Designing a minibinder against a YkgJ family cysteine cluster protein

Let us start with a methionine. It sits in a loop of our target, a YkgJ family cysteine cluster protein from Kiritimatiellota, offering a greasy side chain on a surface crowded with glutamates and aspartates. The structures and outcomes we will discuss all come from a prediction model, so real binding may differ.

The target sequence is: MKKELKHLLEEYTELEREVQVLVSAQCREVCELCTACCCRADLCEEALESPFLCAVHGRNELDSDRYGFLTETGCALEIGRPPVCYEFFCDELMAAQPDDLHREVLLVLGRLPAYAGGNASGDTHLVEIMQVEEMEHLAFQRLEKQMQNAREALDCIQTFYNEGALPENSRRALQRITPSKA

Our 69-residue starting binder is: VSAENLFLFRKAMGAIQRAIKRYKGKFSDEEKREARDFLRDVAENPEDYQRDPDALWRFLFKLKRKIRQ

Folding the sequences together gives this model.
Amino acid sequence: MKKELKHLLEEYTELEREVQVLVSAQCREVCELCTACCCRADLCEEALESPFLCAVHGRNELDSDRYGFLTETGCALEIGRPPVCYEFFCDELMAAQPDDLHREVLLVLGRLPAYAGGNASGDTHLVEIMQVEEMEHLAFQRLEKQMQNAREALDCIQTFYNEGALPENSRRALQRITPSKA
Amino acid sequence: VSAENLFLFRKAMGAIQRAIKRYKGKFSDEEKREARDFLRDVAENPEDYQRDPDALWRFLFKLKRKIRQ
Repeated sequence: MKKELKHLLEEYTELEREVQVLVSAQCREVCELCTACCCRADLCEEALESPFLCAVHGRNELDSDRYGFLTETGCALEIGRPPVCYEFFCDELMAAQPDDLHREVLLVLGRLPAYAGGNASGDTHLVEIMQVEEMEHLAFQRLEKQMQNAREALDCIQTFYNEGALPENSRRALQRITPSKA
Repeated sequence: VSAENLFLFRKAMGAIQRAIKRYKGKFSDEEKREARDFLRDVAENPEDYQRDPDALWRFLFKLKRKIRQ
């Protein structure tokens, strides 16, 4: 395994764990009371078909059903979840956020895995690379810069949740994560 | 159409288009024609696929399995 690829795997895994900690903290009260199933088997297939995600979670066999990997005690896939699993928050969860700024911050938090792996080779996301041999030829310099940007944003989000402040430099760090849309 | 389903529709469409573009050499002429016919159906009936984007995600999975063969 190439040194850069091993480093990328370690950085991505750590980023995902940190995102999970903060997302869980923001979602706990709403999701503990929810009776709806929001995990979907079709989204979970990416975790089994992506060589990069397989390297993150180390699994080659997971049974999914119409509810994906969701069990009575949570998701059976502890790490290496598809980025799409972090990017969307239901209306009840978004409404429970204290204000629009908290909603914006939560959306940035959930986008960090999608951002960090973006354009890993051409316009293709890291988890969308389907051939193992392709993973030795990724845009490692771009991915490393994106990982640094993602970690900066994550630190700003943690500080915001701890202290309630999002100064201008922190807002710029979050804005780098949000895709430019008209 | 729910906000969740619209999000899933847009993500699947982007992923499908990127996969076809990147891995078109892995597909037979028949498979390429099937992909074009599917995408045409989506373009002609966007509300149907936005209401139930599972068909897009299943198609994406089918492409990914073929690519990995």

That methionine is target M130, and the binder meets it with Y23 from helix 1 and with K64, I67 and R68 from helix 4. Each round mutates the binder, starting from the best version so far, which we call the working design.

Round 1. K11E/D54K/R65F is predicted to be strongly deleterious. The model cannot place this variant reliably, so we have only the old contacts to go on. Binder K11 forms a salt bridge with target E87, and binder D54 with target R40, while binder R65 only grazes the surface. Reversing the charges at 11 and 54 plausibly turns attraction into repulsion.

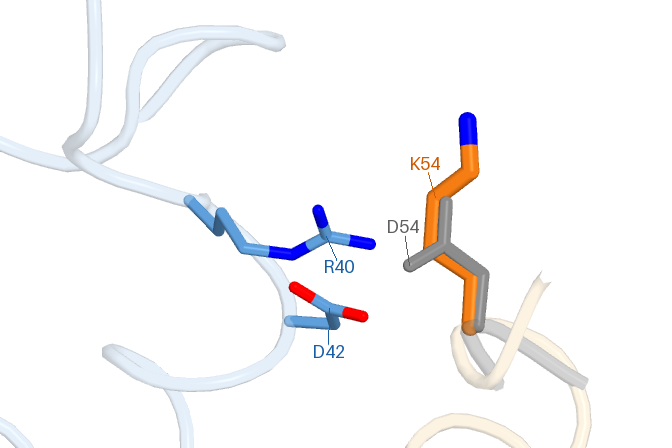
D54K overlaid on the earlier pose beside target R40 and D42, with the old side chain gray, the new one orange and target residues blue. The close-ups each come from a single predicted structure, whose polar contacts are dashed; the text goes by what most predictions agree on, which may be fewer bonds.

Round 2. Y23N/R65K/R68L scores far below the working design, again without a dependable pose. Binder Y23 lies against target M130 and hydrogen bonds to its backbone and to E134, a long reach for asparagine. Leucine at 68 can supply neither the arginine's salt bridge to target E49 nor its hydrogen bonds to the backbone there. Either loss could matter.

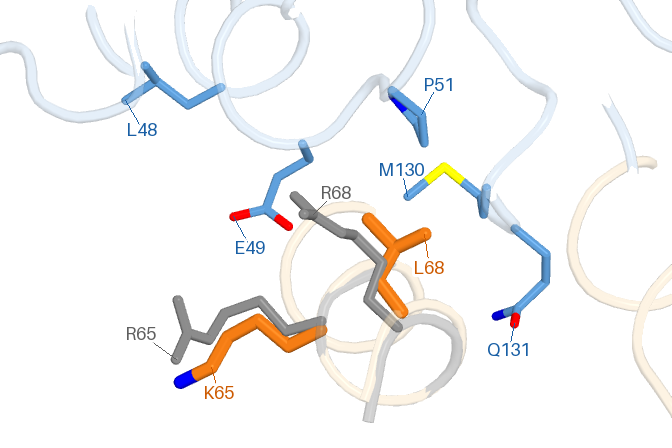
R68L and R65K overlaid on the earlier pose, near target L48, E49 and M130.

Round 3. The prediction for K11R/D54W/W57R is deleterious. Arginine at 11 keeps the bridge to target E87, and arginine at 57 still rests on target D42 and L43, adding a backbone hydrogen bond. Tryptophan at 54, however, trades the bridge to target R40 for contact with D42. Losing that polar partner may be part of the cost.

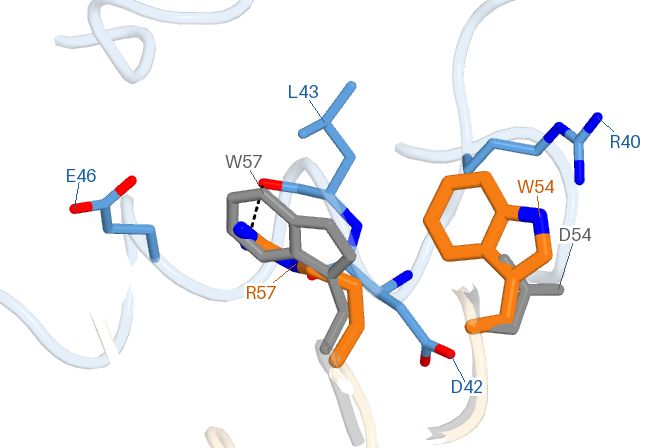
W57R and D54W beside target R40, D42 and L43.

Round 4. With E4N/K11M/R68Q, the design scores far below the working one. Asparagine at 4 still touches target F88, but methionine at 11 gives up the salt bridge to target E87, and glutamine at 68 the one to E49. We can infer that removing positive charge suits this acidic surface poorly.

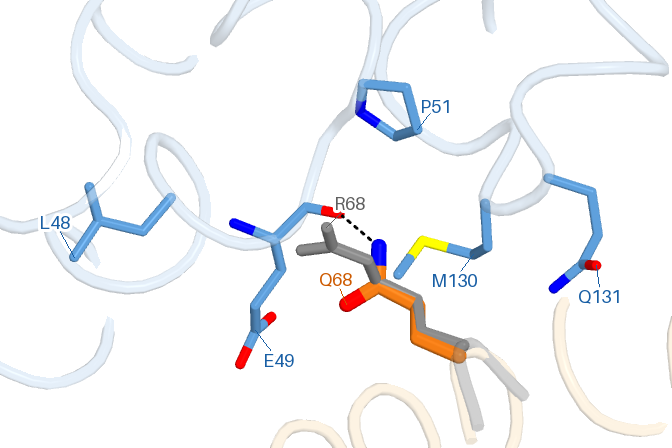
R68Q near target L48, E49 and M130.

Round 5. K21E/F61H/K64F is predicted to be highly deleterious, and no trustworthy pose emerges. Binder K21 and K64 pair with target D123 and E46 respectively, which neither glutamate nor phenylalanine can do. Histidine also shrinks the ring lying over target E45 and E49. Lost charge pairing is a reasonable suspect.

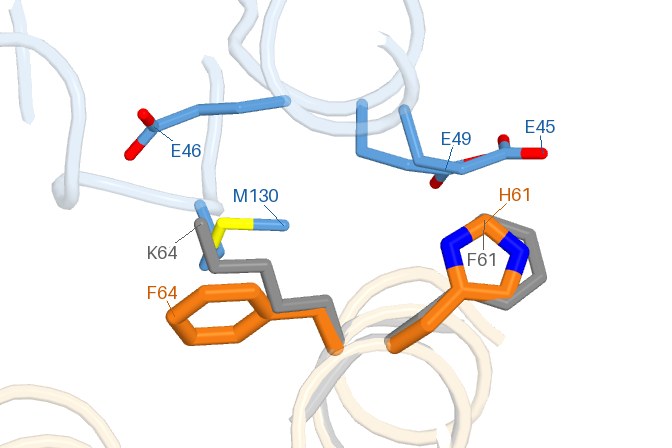
K64F and F61H overlaid on the earlier pose, facing target E45, E46, E49 and M130.

Round 6. E4Q/R22H/D54S is predicted to be beneficial and becomes the working design. Glutamine at 4 stays against target F88 and adds a hydrogen bond to the C38 backbone. Histidine at 22 gives up the arginine's bonds to target S121 and its salt bridge to E134, hydrogen bonding to T124 and E134 instead. Serine at 54 holds target R40 by a hydrogen bond, without putting a negative charge beside D42. Shedding acidic side chains may help, though we cannot divide the credit.

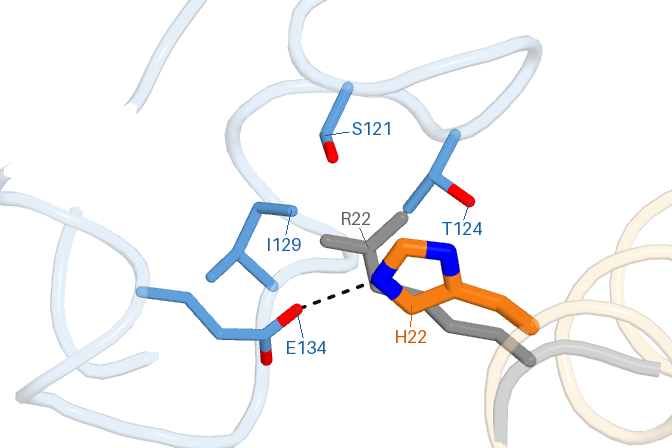
R22H among target S121, T124, I129 and E134.

Round 7. A19F/I67V/R68K comes out neutral in the prediction, so we keep the working design. Phenylalanine at 19 newly reaches target M130, while the shorter valine at 67 lets go of it and stays with Q131. Lysine at 68 swaps a hydrogen bond to the backbone of target E49 for a salt bridge with its side chain. Gains and losses may simply cancel.

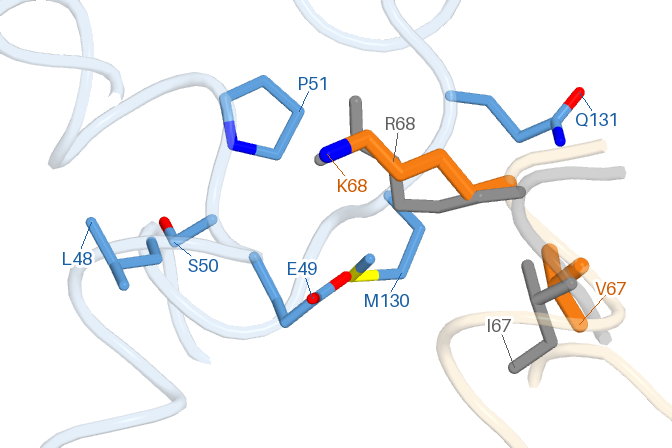
R68K and I67V near target E49, M130 and Q131.

Round 8. L8M/K26E/R68L falls far below the working design in score, with its placement uncertain. Methionine replaces a leucine nestled against target R40 and L43, and glutamate adds negative charge near target Q131. As in round 2, leucine at 68 cannot hydrogen bond to target E49, a possible shared cause.

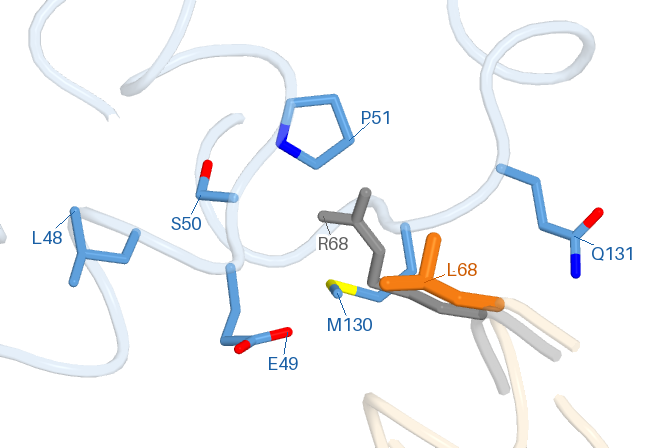
R68L beside target E49, P51 and M130.

Round 9. A3F/Q4W/R18K is predicted to be strongly deleterious. Yet phenylalanine at 3 still meets target F88, tryptophan at 4 keeps the backbone bond while spreading over target C38, R40 and L43, and lysine at 18 preserves the bridge to target E128. The contacts do not explain this result.

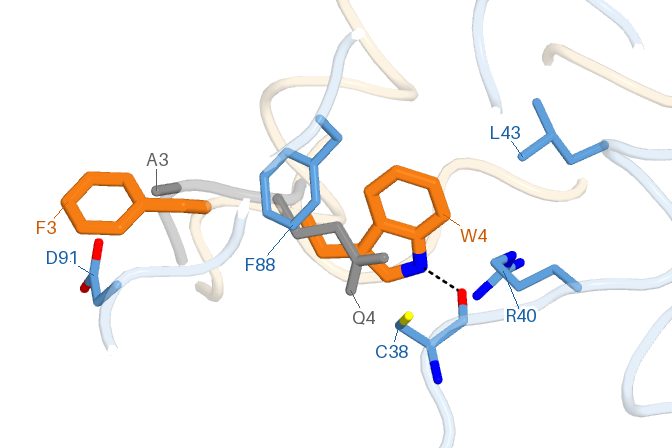
Q4W and A3F near target C38, R40, L43 and F88.

Round 10. A15S/Y23T/F61A scores well below the working design, a large drop. Serine at 15 gains a hydrogen bond to target E128, but threonine at 23 loses the tyrosine's hold on target M130 and E134, and alanine at 61 hardly reaches the helix carrying target E45 and E49. Removing both aromatic rings probably leaves too much surface uncovered.

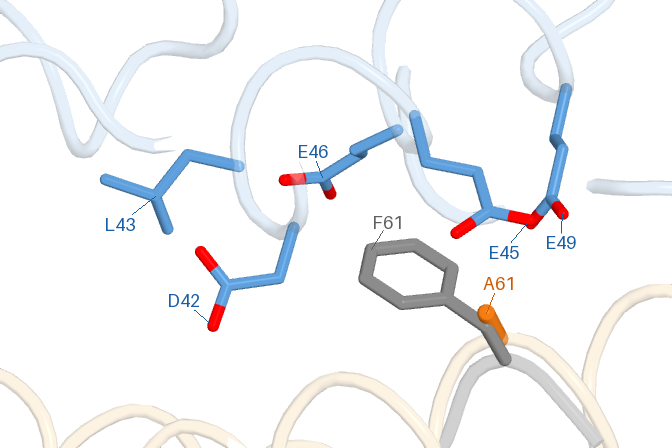
F61A opposite target E45, E46 and E49.

Round 11. For F7I/A15N/I67H, the predicted effect is strongly deleterious, and the pose is too uncertain to read. In the working design, binder F7 covers target V84, E87 and F88, binder A15 skims E128, and binder I67 leans on M130 and Q131. A branched isoleucine may fit the first patch poorly, and a polar histidine the last.

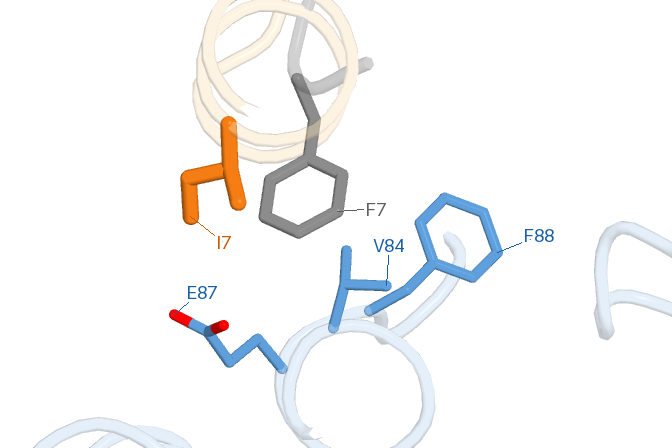
F7I at target V84, E87 and F88.

Round 12. A15K/I67V/R68K scores above the working design and takes its place. Where alanine hardly reached, lysine at 15 forms salt bridges with target E46 and E128, and binder K64 shifts from E46 to the E128 backbone. Valine at 67 stays with target Q131 but leaves M130, and lysine at 68 engages both the backbone and the carboxylate of target E49. Those two mutations also appear in the neutral round 7, which points toward K15, although A19F clouds that comparison.

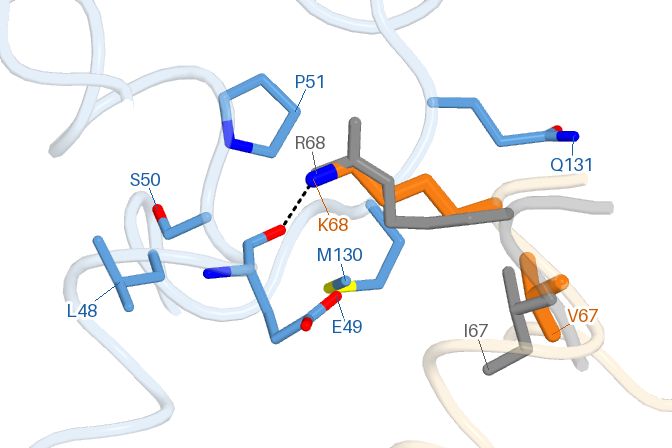
R68K and I67V alongside target E49, M130 and Q131.

Round 13. R18S/S54V/F61G is predicted to be deleterious. Serine at 18 loses the bridge to target E128, valine at 54 cannot hydrogen bond to target R40 and D42 as serine did, and glycine leaves nothing at 61 to cover target E45, E46 and E49. Binder R65 and K68 lose their salt bridges too, suggesting that helix 4 sits less snugly.

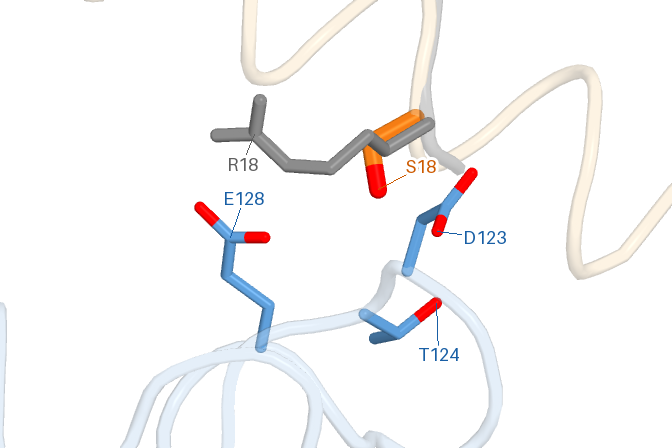
R18S near target D123, T124 and E128.

Round 14. Y23N/S54D/K68R scores below the working design. Asparagine at 23 makes no lasting contact with the target. Aspartate at 54 recovers the bridge to target R40, along with the like charge next to D42, and arginine at 68 touches target M130 but lets go of E49. Losing the tyrosine is a likely contributor, though these two reversions may share the blame.

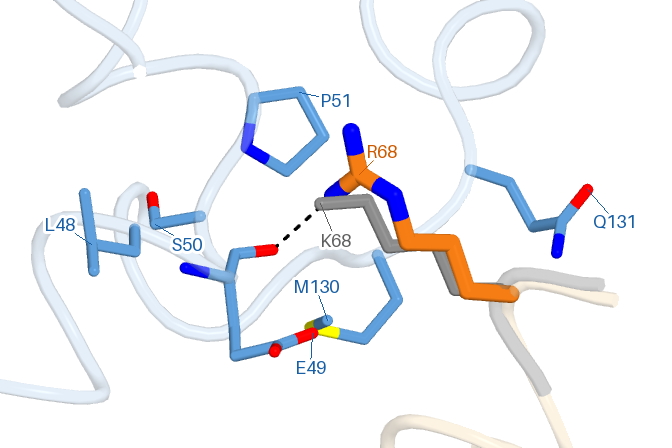
K68R near target E49 and M130.

Round 15. The model rates R18I/H22N/K26Y as strongly deleterious. Isoleucine at 18 cannot pair with target E128. Asparagine at 22 hydrogen bonds to target D123 and T124 but drops E134, and tyrosine at 26 rests against target Q131 without the lysine's hydrogen bond. Helix 1 seems to lose much of its polar grip on this stretch.

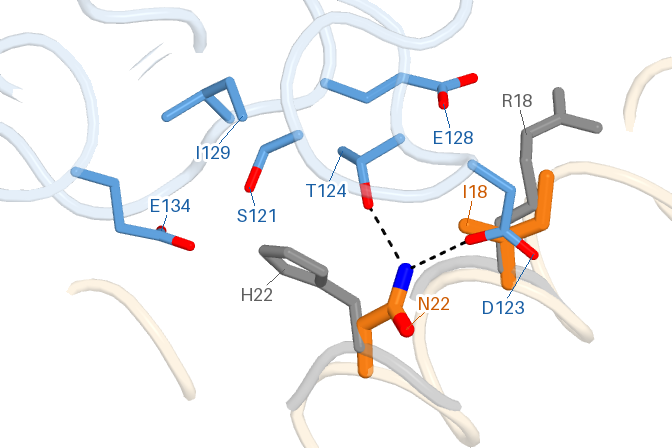
H22N and R18I beside target D123, T124, E128 and E134.

Round 16. K15M/W57Y/F61R is predicted to be neutral, and the working design stays. Methionine at 15 touches target E128 but forfeits the lysine's salt bridges. Tyrosine at 57 covers target D42 and L43 as tryptophan did, and arginine at 61 forms a bridge to target E45. Charge pairing gained in one place may offset that lost in another.

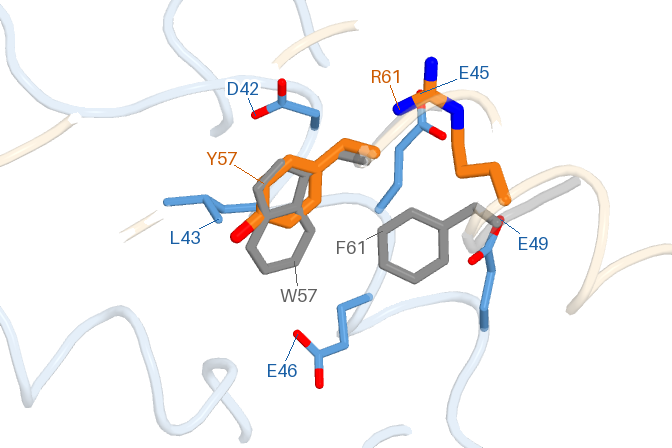
F61R and W57Y facing target D42, L43, E45 and E49.

Round 17. L8H/K15E/H22Q scores far below the working design and cannot be positioned with confidence. Histidine puts a polar ring where leucine met target L43, and glutamine replaces the ring lying on target T124. Glutamate at 15 would face target E46 and E128, making repulsion a plausible explanation.

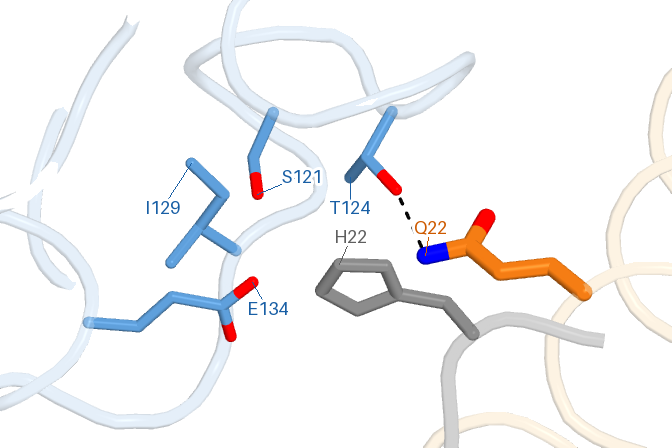
H22Q near target T124, I129 and E134.

The best design overall is therefore the one from round 12. It carries E4Q/A15K/R22H/D54S/I67V/R68K, has a confidently predicted interface and scores above the start.

Its sequence is: VSAQNLFLFRKAMGKIQRAIKHYKGKFSDEEKREARDFLRDVAENPEDYQRDPSALWRFLFKLKRKVKQ

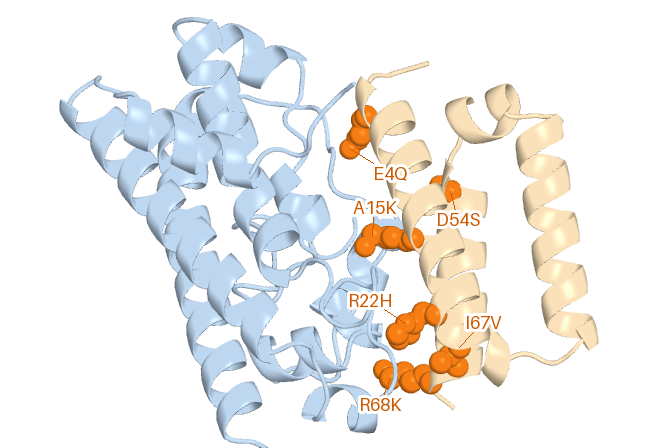
The whole final complex, with the target pale blue, the binder pale orange and side chains that differ from the start as orange spheres.

So what does this target want? Since mutations always come in groups, we read each preference as an inference. The predictions favor positive side chains facing its acids: binder K11 at target E87, K15 between E46 and E128, R18 at E128, K21 at D123 and K68 at E49. They favor Y23 against target M130 and E134, with binder K64 and K68 also flanking the methionine and V67 at target Q131.

They also favor nonpolar cover, with binder F7 over target V84 and F88, and L8 and an aromatic residue at 57 against target L43. Position 61 appears to need a large side chain, phenylalanine or perhaps arginine. Uncharged hydrogen bonders suit the remaining spots: binder Q4 at the target C38 backbone, H22 at T124 and E134, and S54 at R40 and D42.

The predictions argue against placing glutamate opposite the target's acids, removing the charge at binder positions 11, 18 or 68, and cutting down the side chains at 23 and 61. And extra bulk at 3 and 4 reminds us that more contact need not mean better predicted binding.